# Shaping a minibinder against RimM

The binder covered a patch of the ribosome maturation factor RimM, from Eubacteriales, built mainly from strands and their adjoining loops. Leucine, valine and proline side chains lay there among polar and charged groups.

Target sequence: MSLRRYLSVGYVTKPQGIKGEVKVEPLTDDVYRFDDLDEVFLKRGDRYIPVKVLGRKYIKNFVILKLEGFDDRNQAETLRGEYLWVSREQARPLPEDTYYIADIVGCCVETSDGRFLGRITGVLHTGSNDVYVVRDREEVLIPALKKVVTHVDIENRKIVVNADELEGLLPDED

Starting minibinder, 75 residues: PPGETEEERKERLRKKIRKLIRVFAIFFLKFDSLADMRAGLIDFLASPLAFMGVPMNDEDYQIMIDLADEYVAQQ

Predicted complex (target, then binder):
């Protein structure tokens, strides 16, 4: 099973100011990772479009980016909710127990006793903790906490969760 | 979804918001006040809904606020 060629490193939360800047939540443990990036990619359908990084500012746990081609607030608004990607060749190795979104999406999710819950279709970013969106017949929201997500095998695309920690979130069994 | 009425759409929205509130509760977040909790909950709810591509009109936003206020009132 091949690894994905593009990896998400940031998530655009909102426009910042009136000159096209955007507020970006870093998806890495090192906010200053963006000092190394002169180029990021935007996903358009199946394609990844390169966009130059023209400027960066750091505010608390966020980075403010100026991207080529986004010059006012209306243009910046089109980036709300988008991921910023890098090629795998640009990517830094991740710390232990840390994963790229591109590697997580598509993983099968099951409980420790083998109940299949679905596949991850996306990740919700909440500022402090992530939520995996898992779909089969129904949508299941999995808090990405170590007490909940007990095993992650990216190469086999398998994630195991502890059902005891998910009261109120799991659909009824048939 | 094809054939869904507006009331069915709103109920689907409410169900999603309630699940997100349950996730918020599981994260065991600490706040200095109920007002800070409310602000944090609303920020939490708005971010996941925007990310999932759910457009929210004024009625939808009020539904979110009402459910957030309901949760905070129980704490």

The structures were computed, and each mutation's effect was inferred from the predicted interface rather than measured. Binder helix 1 lay across target L141, P143 and L169, while helix 2 met target L124 and T126. Each mutant was made from, and compared with, the best design so far, called the working design.

## Helix 1 and the target's strands

L20I changed a helix 1 leucine that rested against target L141. As far as predicted binding went, the mutation was neutral, and it was not kept. Isoleucine only grazed target L141, and binder K19 lost its hydrogen bond to the backbone of target E139. A similarly sized aliphatic side chain was apparently tolerated.

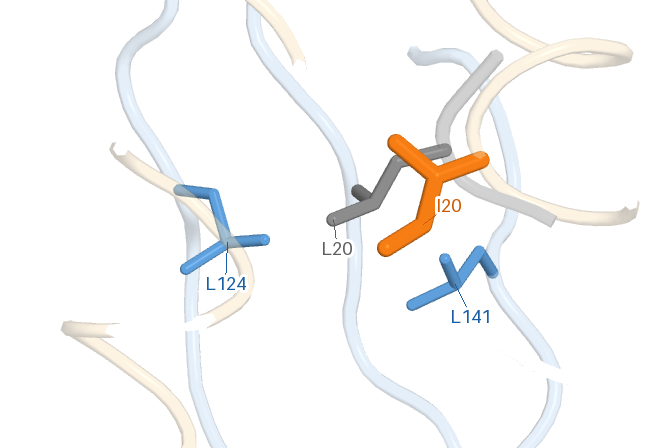
L20I beside target L124 and L141, with the old side chain gray, the new one orange and target residues blue. In every panel, a dashed line is a polar contact in that particular model; some don't hold up in repeat predictions, and the text doesn't count them.

L20Y put an aromatic ring in place of the same leucine against target L141. In this mutant, interaction with the target was predicted to be strongly disfavoured, so leucine stayed. No reliable pose emerged, but tyrosine may have been too bulky or polar for a site that accepted leucine and isoleucine.

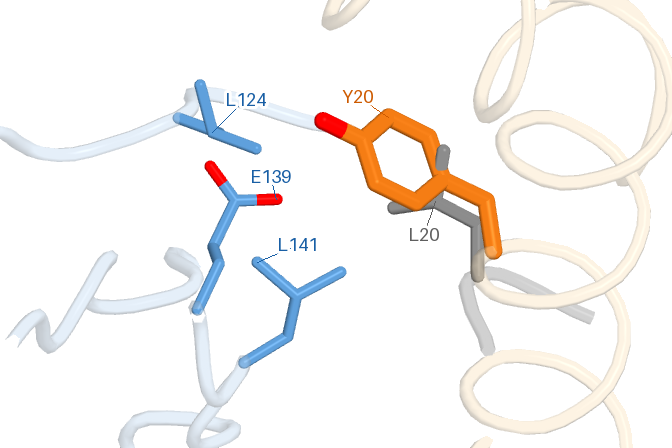
L20Y with target L124, E139 and L141.

K19N and M52I together replaced the helix 1 lysine bonded to the backbone of target E139 and a helix 2 methionine lying on target L124. The mutant was expected to bind far less strongly than the working design and was set aside. Its pose was too uncertain to interpret, and neither mutation could be blamed alone.

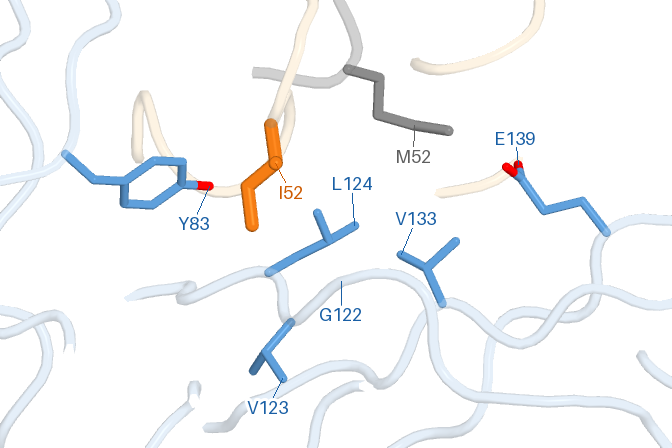
M52I near target V123, L124, V133 and E139.

## Contacts with the target's loops

R22I replaced a helix 1 arginine that hydrogen-bonded to the backbone of target E167 and leaned on target L169. The binding prediction was a gain, and R22I entered the working design. Isoleucine nestled against target G168 and L169, suggesting that compact nonpolar packing suited this loop better than a flexible, charged side chain.

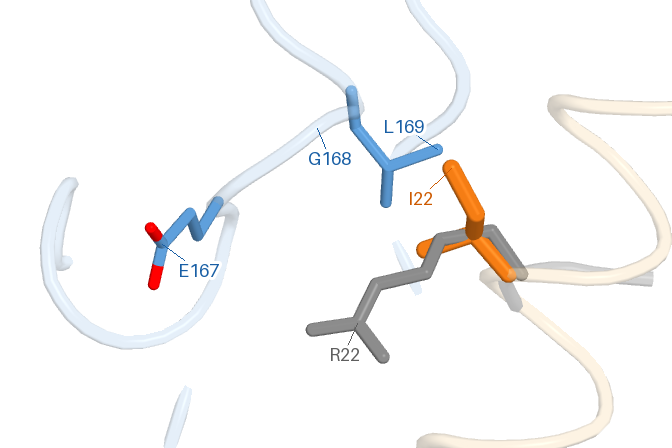
R22I beside target E167, G168 and L169.

L29F enlarged a binder loop residue that only brushed target S128. For modelled binding, the mutation was neutral and was not adopted. Phenylalanine scarcely reached target N129, while binder P48 and F51 lost contact with target L124 and Y83, respectively. The position was probably too peripheral for extra bulk to help.

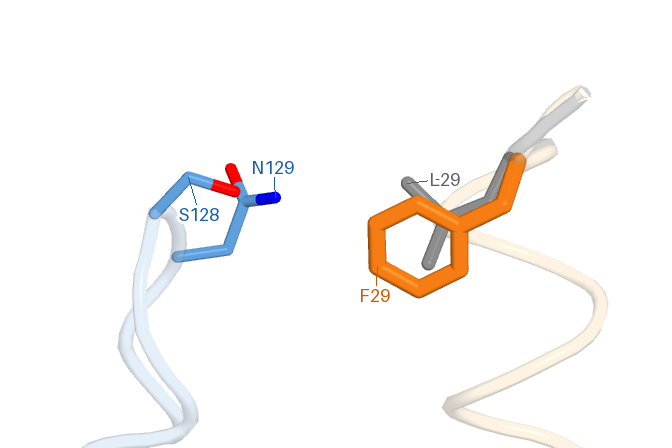
L29F near target S128 and N129, with the old binder laid onto the new pose.

L29D gave that same loop position, at the edge of target S128, a negative charge. Interaction with the target was predicted to be essentially unaffected, and leucine remained. Aspartate found no lasting partner, and binder P48 and F51 lost contact with target L124 and Y11, respectively. Tolerance of both a ring and an acid suggested that position 29 contributed little.

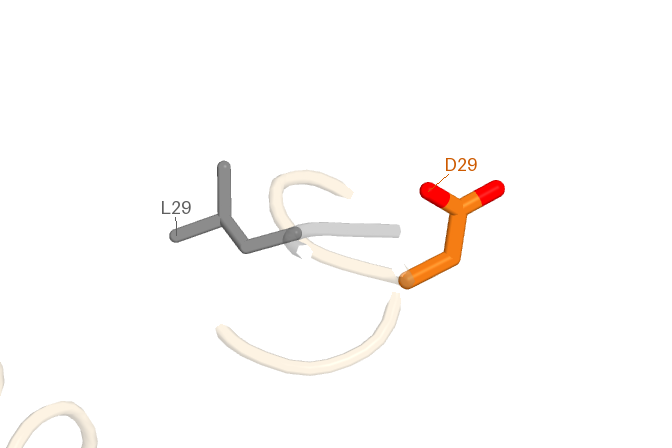
L29D, with the old binder laid onto the new pose and no target residue close enough to draw.

K19M removed the charge from a helix 1 lysine that now lay against target L169. This mutant was computed to bind less strongly than the working design, so lysine was retained. Methionine settled on target L141 instead, while binder P48 lost target L124 and binder F51 lost target Y11 and Y83. Lysine's charge may have suited the neighbourhood of acidic target E139, although the contacts did not establish this.

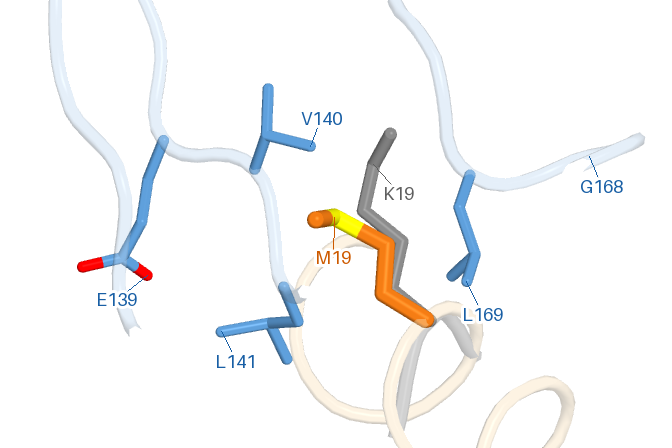
K19M among target E139, L141, G168 and L169.

## Helix 2 and the strand around target L124

F51Q exchanged a helix 2 phenylalanine, which touched target Y11, Y83, V123 and L124, for a polar amide. The predicted result for binding was a large gain, and the mutation was carried forward. Glutamine lay against target L124 and H125 and hydrogen-bonded to the H125 backbone, while binder P48 loosened from target L124. Exposed strand backbone can offer partners that a phenyl ring cannot satisfy, and the new bond probably outweighed the lost aromatic packing.

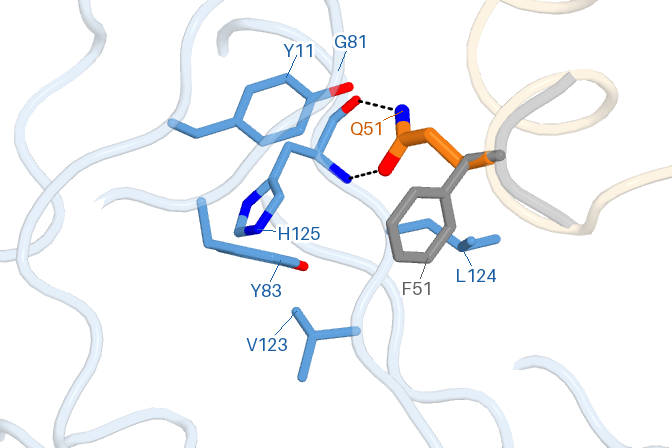
F51Q with target Y11, Y83, V123, L124 and H125.

F28G and P48A changed a binder loop phenylalanine with no stable target contact and a helix 2 proline that skimmed target L124 and T126. In terms of predicted binding, the pair was beneficial, and both joined the working design. Glycine made no lasting contact, and alanine only grazed target L124. Elsewhere, binder V23 gained target V131, while binder K19 lost an intermittent hydrogen bond to the backbone of target E139. Altered backbone flexibility may have helped the binder settle, but neither mutation was tested alone.

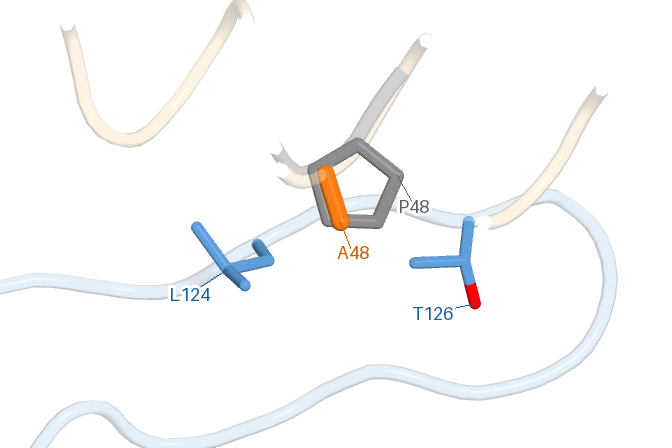
P48A beside target L124 and T126.

M52L put a branched side chain in place of the helix 2 methionine resting on target L124. The modelled interaction was about as favourable as before, and methionine stayed. Leucine held target L124 and also reached target V133, so either residue seemed adequate to cover this nonpolar spot.

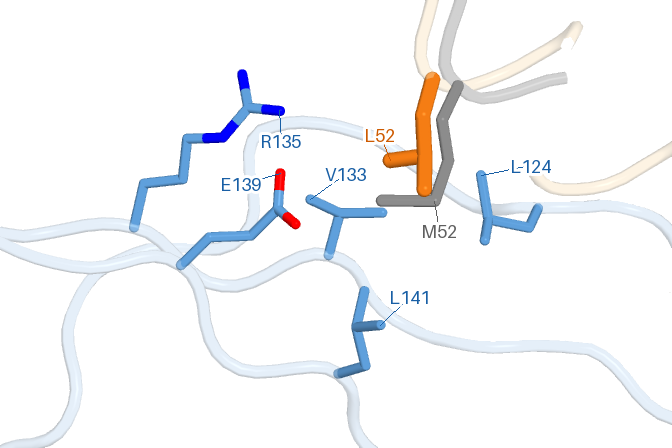
M52L near target L124, V133 and L141.

## Along the binding face of helix 1

K16R replaced a lysine that formed a salt bridge with target E139. The mutant was expected to bind about as strongly as the working design and was not kept. Arginine preserved the bridge but came near the like charge of target R135, while binder V23 gained target L141. These effects may have been small or may have cancelled.

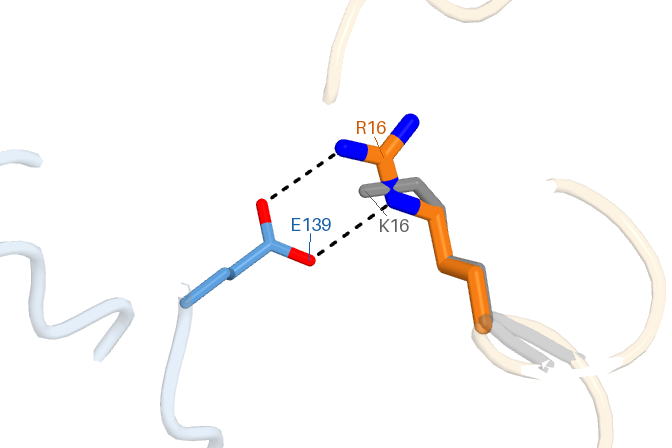
K16R with target E139.

I26V shortened an isoleucine that sat against target P143. The binding prediction showed no real change, so isoleucine remained. Valine kept that contact and made a backbone hydrogen bond to target K147, while binder V23 and F44 gained target L141 and V131, respectively. The added contacts did not explain the level result, a reminder that a busier interface need not be a better one.

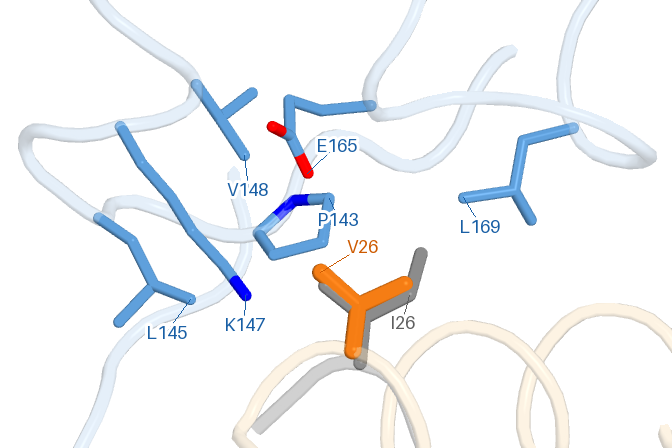
I26V among target P143, L145, K147 and L169.

K16R and I22P together altered the lysine paired with target E139 and the isoleucine lying on target G168 and L169. For predicted binding, the combination was severely detrimental, and it was dropped. Arginine again paired with target E139 near R135, and proline touched target L169 but no longer G168. Contacts also shifted at binder K19, V23 and I26. Because K16R alone had been neutral, proline was the likely cause, perhaps because it lacks the backbone NH that helps hold a helix together.

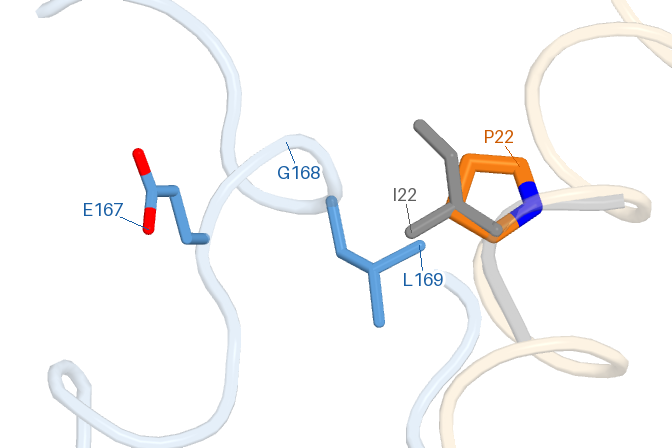
I22P beside target E167, G168 and L169.

F27W enlarged a ring that lay among target N129, V131, P143 and L145. With this mutation, interaction was predicted to be disfavoured, and phenylalanine was retained. Tryptophan reached target T126 and S128 but gave up P143, and binder V23 lost target V131. The larger ring seemed to trade a snug nonpolar fit for contact with a polar loop.

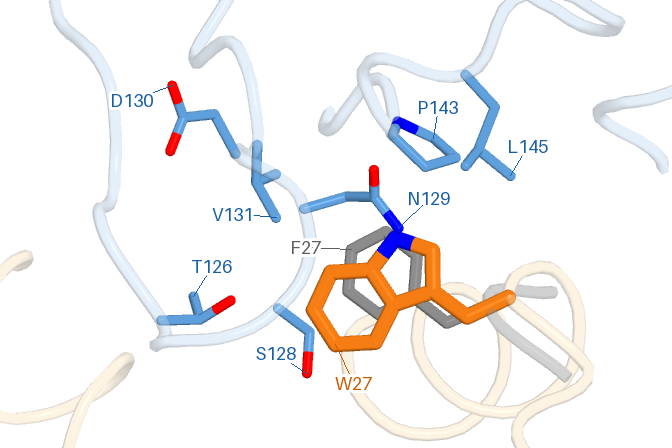
F27W with target T126, S128, N129, V131, P143 and L145.

I26L moved the branch point of the side chain resting on target P143. This mutant was modelled to bind about as strongly as the working design, which stayed unchanged. Leucine still met target P143, although binder F27 lost target V131. All three aliphatic residues examined here reached that proline, which probably explained their similar standing.

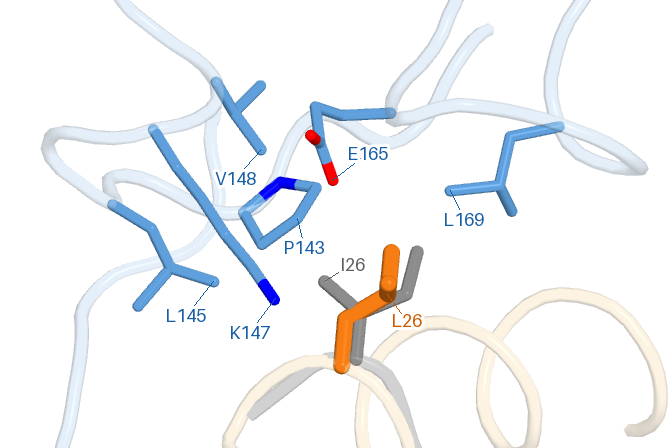
I26L near target P143, L145, V148 and L169.

## What the RimM surface wants from a binder

The best design overall carried R22I, F28G, P48A and F51Q. It ranked far above the start in predicted binding, and its interface was modelled with confidence.

Final sequence: PPGETEEERKERLRKKIRKLIIVFAIFGLKFDSLADMRAGLIDFLASALAQMGVPMNDEDYQIMIDLADEYVAQQ

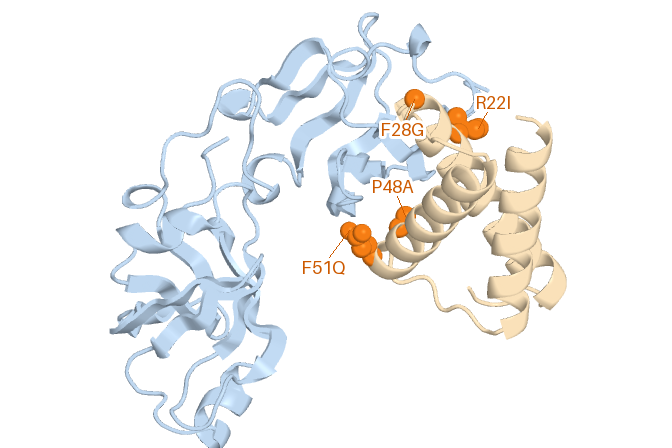
The whole final complex, with the target pale blue, the binder pale orange and side chains that differ from the start as orange spheres.

On helix 1, the predictions favoured a nonpolar face of moderate bulk. Binder L20 met target L141, binder I22 covered target G168 and L169, and binder V23, I26 and F27 gathered around target P143. Positions 20 and 26 accepted similar aliphatic residues, while position 27 preferred phenylalanine to tryptophan. Alongside this face, either lysine or arginine at 16 paired with target E139, and lysine was preferred to methionine at 19.

On helix 2, they favoured glutamine at 51, bonded to the backbone of target H125, with methionine or leucine at 52 covering target L124. Binder F44 rested on target T126 but, like binder V23, was never varied. Glycine at 28 and alanine at 48 were favoured as a pair, while loop position 29 showed little preference.

The predictions argued against tyrosine at 20, tryptophan at 27, the K19N and M52I combination and, most likely, proline at 22. Overall, they favoured an unbroken helix whose nonpolar side chains fitted the surface, with a polar partner placed beside the target's exposed strand backbone.